The starting design was a nanobody of 116 residues, modelled against a site made mostly of strands on the sporulation protein YabP from Candidatus Arthromitus.

Target sequence: MEHKKDNSTELTKKSNILLENRRNISISGVFEVLSFDDEKVTLNTVLKKLEIIGNNLKISKLDLKNGEISITGNINECRYLDDKKVKSEKSKFSLVKKLLGKNK

Starting nanobody: QVQLQESGGGLVQAGGSLRLSCVASGRIDDNTQLVWFRQAPGKERKFVAAILFSITNYAESVKGRFTISRDNAKNTVHLQMNSLKPEDTAVYYCHSYYGGSGDDYWGKGTQVTVSS

Computed backbone of the complex, before any changes:
Amino acid sequence: MEHKKDNSTELTKKSNILLENRRNISISGVFEVLSFDDEKVTLNTVLKKLEIIGNNLKISKLDLKNGEISITGNINECRYLDDKKVKSEKSKFSLVKKLLGKNK
Amino acid sequence: QVQLQESGGGLVQAGGSLRLSCVASGRIDDNTQLVWFRQAPGKERKFVAAILFSITNYAESVKGRFTISRDNAKNTVHLQMNSLKPEDTAVYYCHSYYGGSGDDYWGKGTQVTVSS
């Protein structure tokens, strides 16, 4: 009756997170780095946007051809963002916002 | 041991421009994370801009006015600062992080003063 369903994660979509000692986090399945600074790194992954929040964050490895990133620092949060608001602004004129940086 | 040396600071009138440079004594490549921080008198050191590979990020207060870039052949990172405001007055520090070795380095800073 029951069969395979949970056994095989996606045959083509995989994103793993390894958090070591709360000081190192390695993430696979990364398409791009959307932003980064010493307190936050935001990533597009095969499993949606992922936010890493902490202190003294540094990107210790970035290999976008293999979809991998490693971050060191004091890791406080790691959370996925599924936010449909982004789609609305994107479908209207998100390109204009990116090009002009306009907003008074 | 890598040493970082900032230059290009100085006194400038509001609305003016300055270009900061940070020269590293060691090799810089695309895997080197380079960051500019600044510290205003009596305040904590704050993030300004970062570059890793071709990916850049900026503090909201400087977006559209500042541009970070690097020249790996000269072991140098730059910060082009346009439309300067008095609140940009600070000591600007260069920071490098080498992901392979885990080493990080700080420069001694360069003063930027923007008069109104």
């Amino acid at each position: 009756m029951e069969h395979k369903k949970d056994n095989s994660t996606e045959l083509t979509k995989k994103s793993n997170i390894l958090l070591e000692n709360r000081r190192n986090i390695s993430i696979s399945g990364v398409f791009e780095v959307l932003s980064f600074d010493d307190e936050k790194v935001t990533l597009n992954t095969v499993l949606k946007k992922l936010e890493i929040i902490g202190n003294n964050l540094k990107i210790s490895k970035l290999d976008l051809k293999n979809g991998e990133i490693s971050i060191t620092g004091n890791i406080n949060e790691c959370r996925y963002l599924d936010d449909k608001k982004v789609k609305s602004e994107k479908s209207k004129f998100s390109l204009v916002k990116k090009l002009l940086g306009k907003n008074k | 041991q890598v040493q970082l040396q900032e230059s290009g600071g100085g006194l400038v009138q509001a609305g003016g421009s300055l270009r900061l440079s940070c020269v590293a004594s060691g090799r810089i490549d695309d895997n080197t994370q380079l960051v500019w921080f600044r510290q205003a008198p009596g305040k904590e050191r704050k993030f300004v801009a970062a570059i890793l590979f071709s990916i850049t990020n900026y503090a909201e207060s400087v977006k559209g006015r500042f541009t970070i870039s690097r020249d790996n052949a000269k072991n140098t990172v730059h910060l082009q600062m346009n439309s300067l405001k008095p609140e940009d007055t600070a000591v600007y520090y260069c920071h490098s992080y080498y992901g392979g070795s885990g080493d990080d380095y700080w420069g001694k800073g360069t003063q930027v003063t923007v008069s109104s």

All structures here were computed, and every ranking reflects a predicted interface rather than a measured affinity. Numbering runs sequentially along each chain, not by an antibody scheme.

In CDR2, A50, L52, I55 and N57 gathered around target F36, while L52 and F53 reached target L62. Q33 in CDR1 touched target F36 and hydrogen-bonded to the backbone of target I59. In CDR3, H95, Y97 and D104 met target K58, and framework residues F37 and F47 rested on target D38 and D37. Each candidate was made from the best design so far, called the parent.

The first candidate was N31V+Y97N. N31 in CDR1 had only grazed target L62, whereas Y97 lay across target K58, I59 and S60. It ranked far worse and could not be placed reliably on the target. Losing the broad aromatic ring was the likelier cause, though the two mutations were not separated.

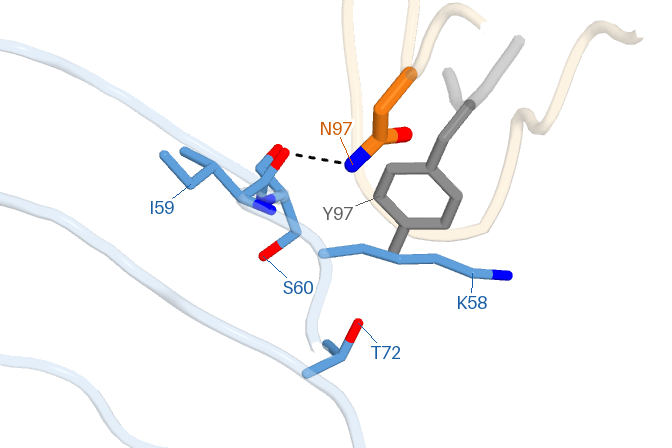
Y97N beside target K58, I59, S60 and T72, with the old side chain gray, the new one orange and target residues blue. Throughout, dashed lines are the polar contacts of just the one model drawn; the discussion ignores those that don't recur across predictions.

I55L+G99Q changed an isoleucine touching target V33 and F36, and a CDR3 glycine that brushed target S60. The pair ranked better and became the parent. L55 kept the V33 contact, while Q99 lay against S60 and hydrogen-bonded to the backbone of target I59. That bond may have outweighed the losses: positions 33 and 55 left F36, Y97 left I59, and D104 lost its salt bridge to target K58.

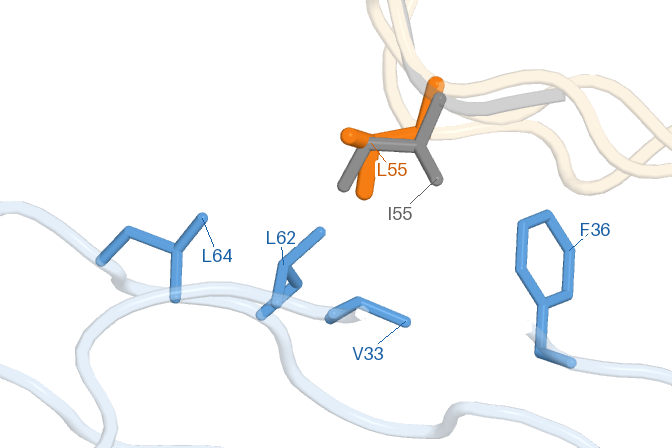
I55L with target V33, F36, L62 and L64.

Y97W+Q99D replaced the ring on target K58 and S60 along with the newly bonded glutamine. This ranked far worse, with no dependable pose. Tryptophan may have been too bulky, and aspartate is shorter than glutamine and lacks its hydrogen-bond donor.

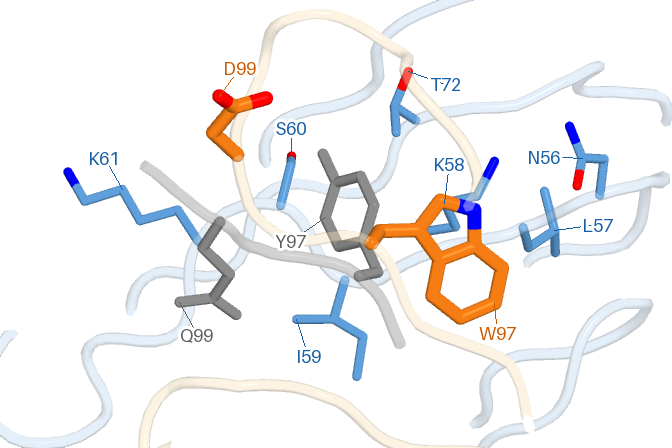
Y97W+Q99D laid onto the parent's pose, near target K58, I59 and S60.

Next, Q33D altered the CDR1 residue bonded to the backbone of target I59. Alone, it made the design rank far worse and left its placement uncertain. The site probably needed glutamine's reach and neutral amide, since a charge is costly to bury against a strand.

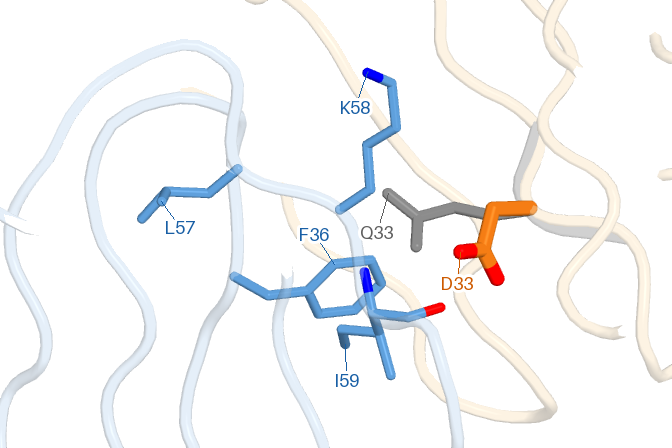
Q33D overlaid on the parent's pose, by target F36, K58 and I59.

In F53I+Y97E, two rings were exchanged, one on target L62 and the other on target K58 and S60. The candidate ranked far worse, and no convincing complex emerged. Glutamate might seem a natural partner for lysine, but any attraction apparently could not make up for the missing aromatic surfaces.

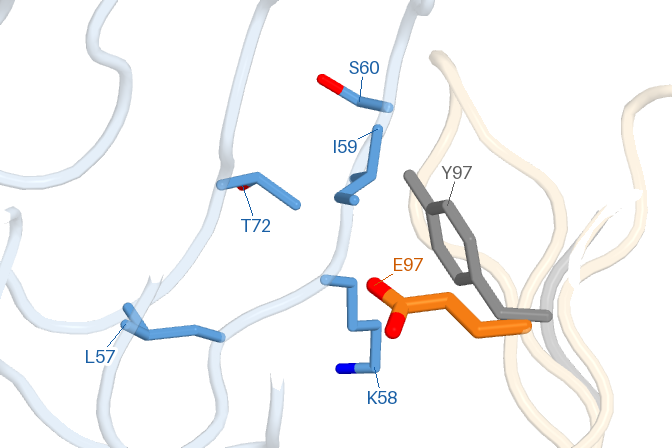
Y97E laid onto the parent's pose, near target K58, I59 and S60.

A50W+N57M changed two residues touching target F36, of which N57 also bonded to its backbone and touched target S35. The result ranked far worse and lacked a reliable pose. Tryptophan probably crowded a space suited to alanine, and methionine could not reproduce a polar side chain's hydrogen bond.

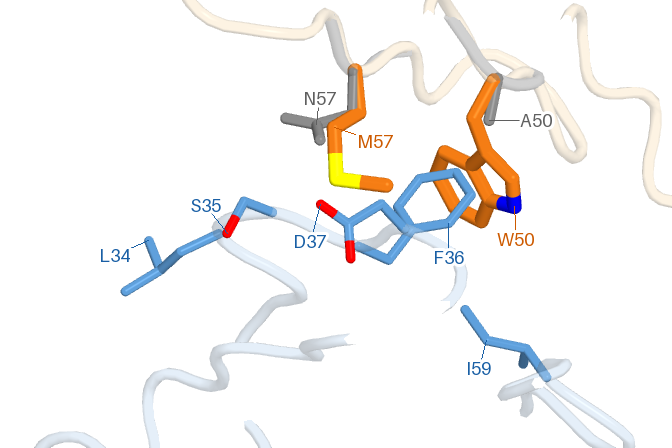
A50W+N57M overlaid on the parent's pose, around target S35, F36 and D37.

Y98S+Q99P paired a CDR3 position lacking steady target contact with the glutamine bonded to target I59. It ranked worse. S98 found no lasting partner, and P99 still touched target S60 but made no bond to I59. Proline has no hydrogen-bond donor and restricts the loop, either of which could have mattered.

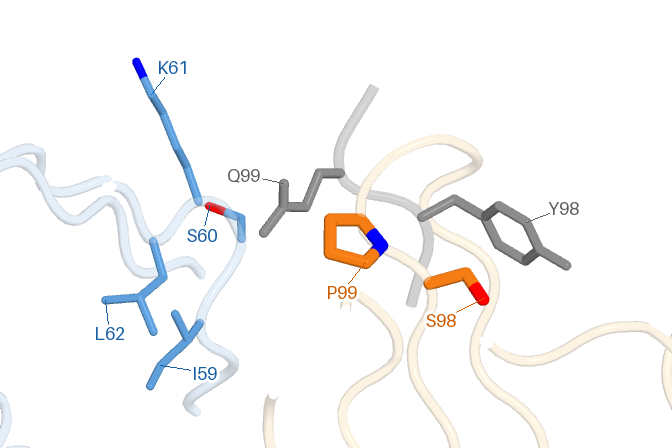
Y98S+Q99P beside target I59, S60, K61 and L62.

F53Y+G100N added a hydroxyl to the ring on target L62 and replaced a CDR3 glycine that had no steady contact. This candidate ranked far better and was carried forward. Y53 still rested on L62, and N100 made no lasting contact, so the contacts did not explain the gain.

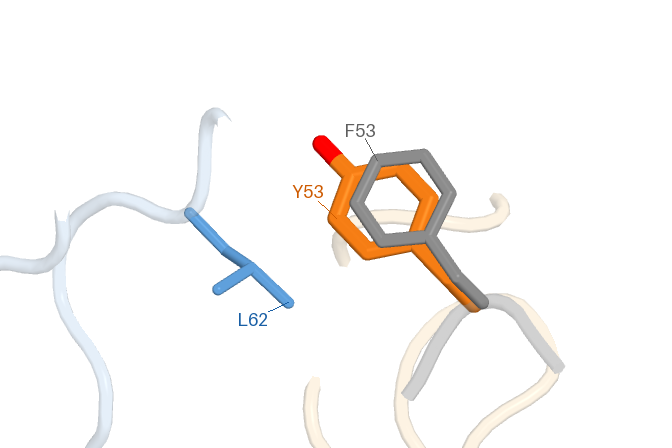
F53Y next to target L62.

Y53G+Y97N took the tyrosines off target L62 and off target K58 and S60. It ranked far worse than the new parent, without a trustworthy pose. Both mutations removed packing surface, plausibly loosening CDR2 and CDR3 together.

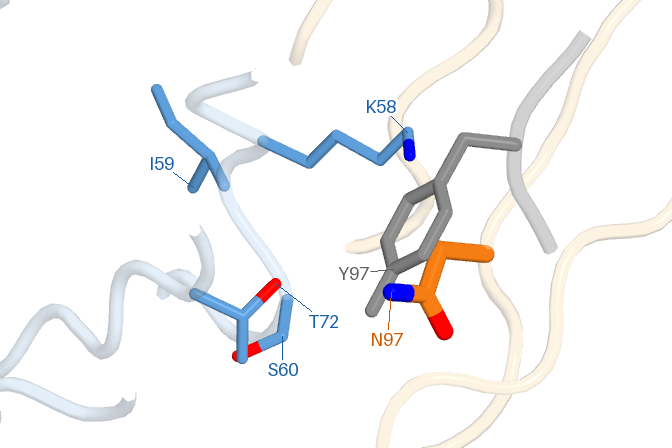
Y97N with target K58, I59, S60 and T72.

N57S shortened the CDR2 residue that touched target S35 and F36 and bonded to the F36 backbone. Ranking better, it became the parent. Serine kept the bond and the packing on F36 while giving up S35. A smaller polar group may have made the same bond with less strain.

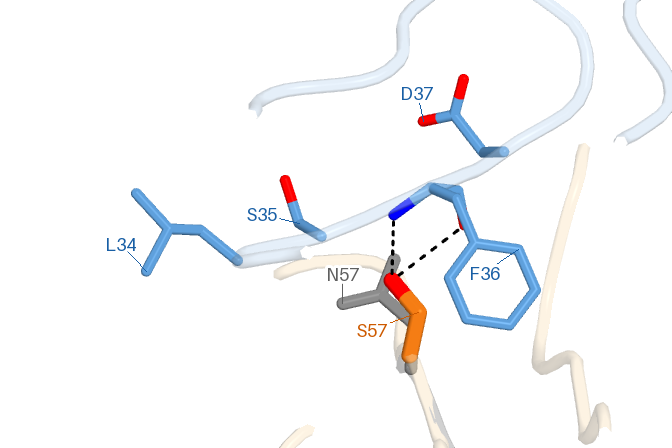
N57S beside target L34, S35, F36 and D37.

Y53W enlarged the ring resting on target L62. The design ranked worse. W53 only skimmed L62, although binder L52 gained contact with it. The larger ring apparently could not settle where tyrosine had, so extra hydrophobic area did not become extra packing.

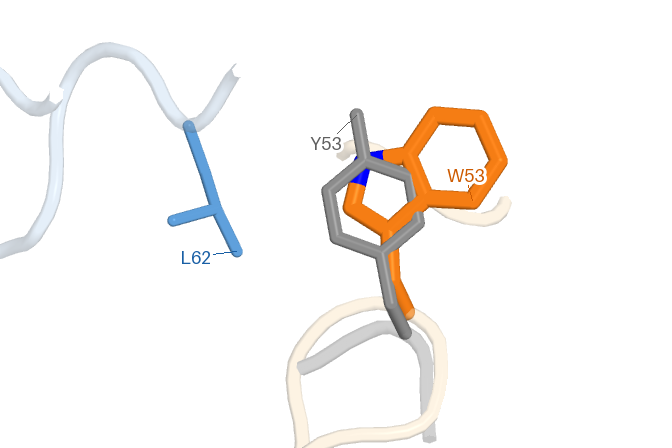
Y53W next to target L62.

Y53F+Y98Q removed the hydroxyl from the ring on target L62 and replaced a tyrosine with no steady contact. Together they ranked far worse. F53 stayed on L62, Q98 found no partner, and binder L52 shifted from target F36 to L62. Alongside F53Y+G100N, this suggested a preference for tyrosine at 53, but neither candidate isolated the hydroxyl.

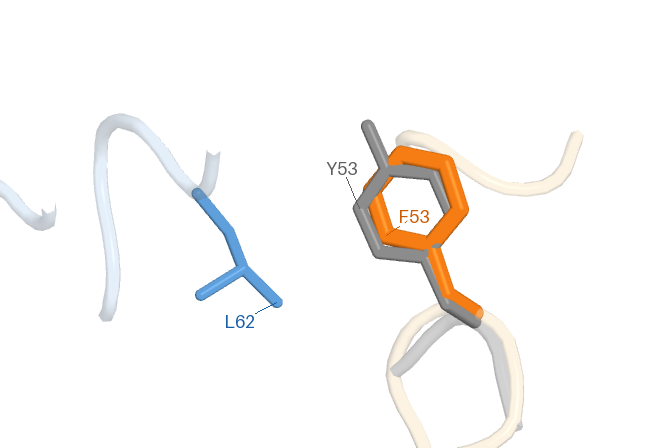
Y53F beside target L62.

S57G+D104W changed the serine bonded to target F36 and the aspartate that, in this parent, again formed a salt bridge with target K58. The pair ranked far worse and could not be confidently positioned. Removing polar anchors from both sides of the site at once was a likely reason.

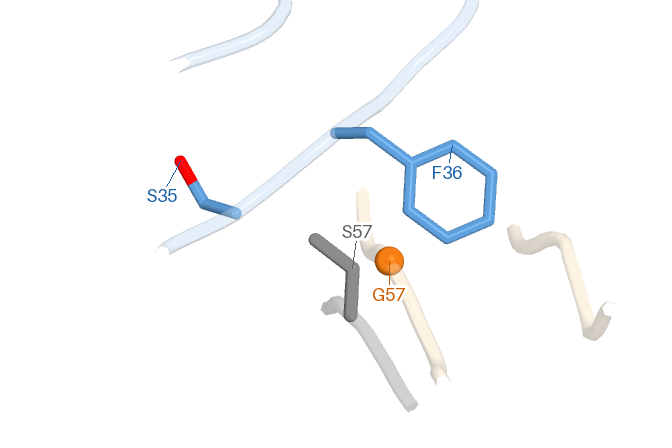
S57G with target S35 and F36.

Q33D+L55M involved the glutamine bonded to target I59 and the leucine now touching both target V33 and F36. It ranked far worse, with no clear placement. Q33D had done as much alone in an earlier parent, so little could be inferred about methionine.

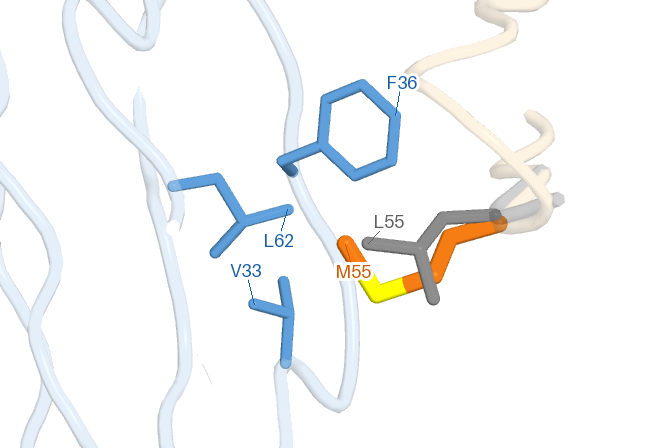
L55M laid onto the parent's pose, near target V33, F36 and L62.

D104E lengthened the acid paired with target K58. The ranking was essentially unchanged, and the parent kept D104. E104 preserved both the packing and the salt bridge, suggesting that charge mattered more than length opposite a flexible lysine.

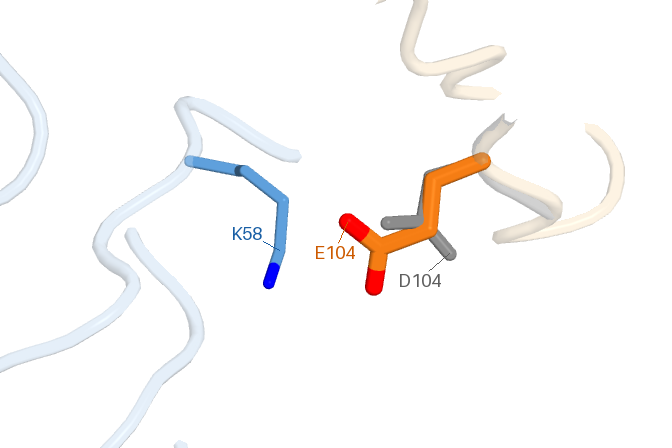
D104E next to target K58.

A50N+Y53R replaced the alanine on target F36 and the tyrosine on target L62. This candidate ranked far worse. Yet each new residue kept its partner and added a hydrogen bond to that partner's backbone, while binder L52 gained contact with L62 and Q99 packed against target I59. The contacts did not explain the drop, though stripping water from an amide and a charged group may have cost more than the bonds returned.

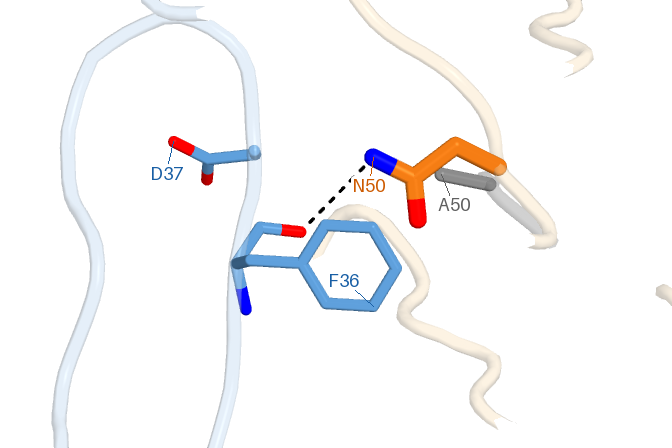
A50N beside target F36 and D37.

L52G+D104N removed the leucine spanning target F36 and I59 and neutralized the partner of target K58. It ranked far worse, and its pose was uncertain. A hydrophobic gap and a lost charge pair could each have contributed.

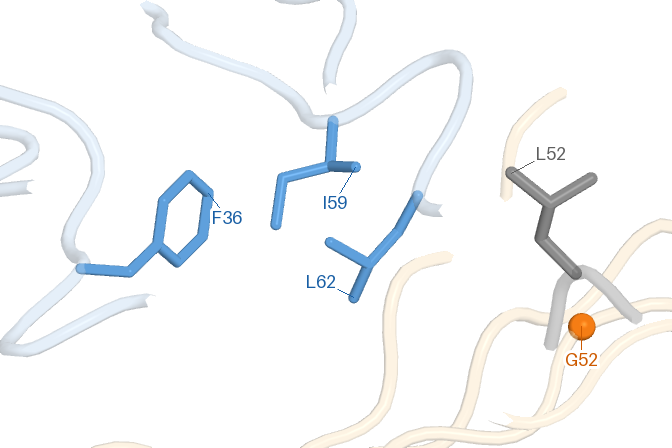
L52G with target F36, I59 and L62.

The best design overall was therefore F53Y+I55L+N57S+G99Q+G100N. It ranked far better than the start and had a confidently predicted interface.

Final nanobody: QVQLQESGGGLVQAGGSLRLSCVASGRIDDNTQLVWFRQAPGKERKFVAAILYSLTSYAESVKGRFTISRDNAKNTVHLQMNSLKPEDTAVYYCHSYYQNSGDDYWGKGTQVTVSS

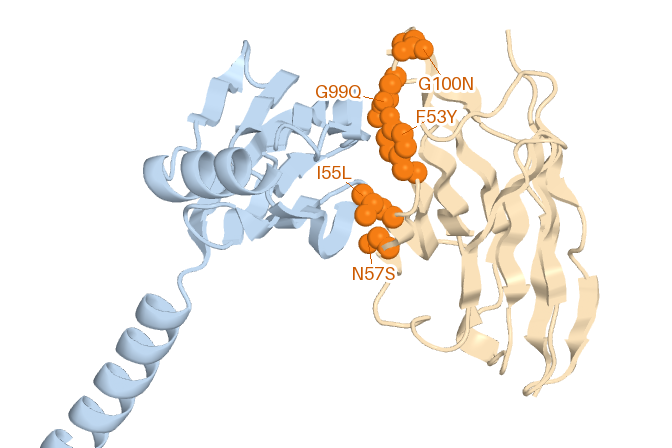
The whole final complex, with the target pale blue, the binder pale orange and the side chains that differ from the start as orange spheres.

Against YabP, the predictions favored a binder that combined close hydrophobic packing with hydrogen bonds to the target's backbone. Around target V33, F36 and I59, that meant a small alanine at binder position 50 and leucines at 52 and 55. Tyrosine at 53 covered target L62, and tyrosine at 97 covered target K58 and S60, although 97 was never changed alone. Neutral polar residues supplied the backbone bonds, with serine at 57 for target F36 and glutamines at 33 and 99 for target I59. Either acid at 104 suited target K58. The framework contacts of F37 and F47 remained but went untested, and the role of N100 was unresolved.

The predictions disfavored aspartate at 33 and tryptophan at 53. With less certainty, because the mutations came in pairs, they also argued against enlarging A50, replacing Y97 or Q99, cutting CDR2 contacts back to glycine, or removing the charge at 104. Added hydrogen bonds did not guarantee a better rank, particularly where polar side chains took over hydrophobic contacts.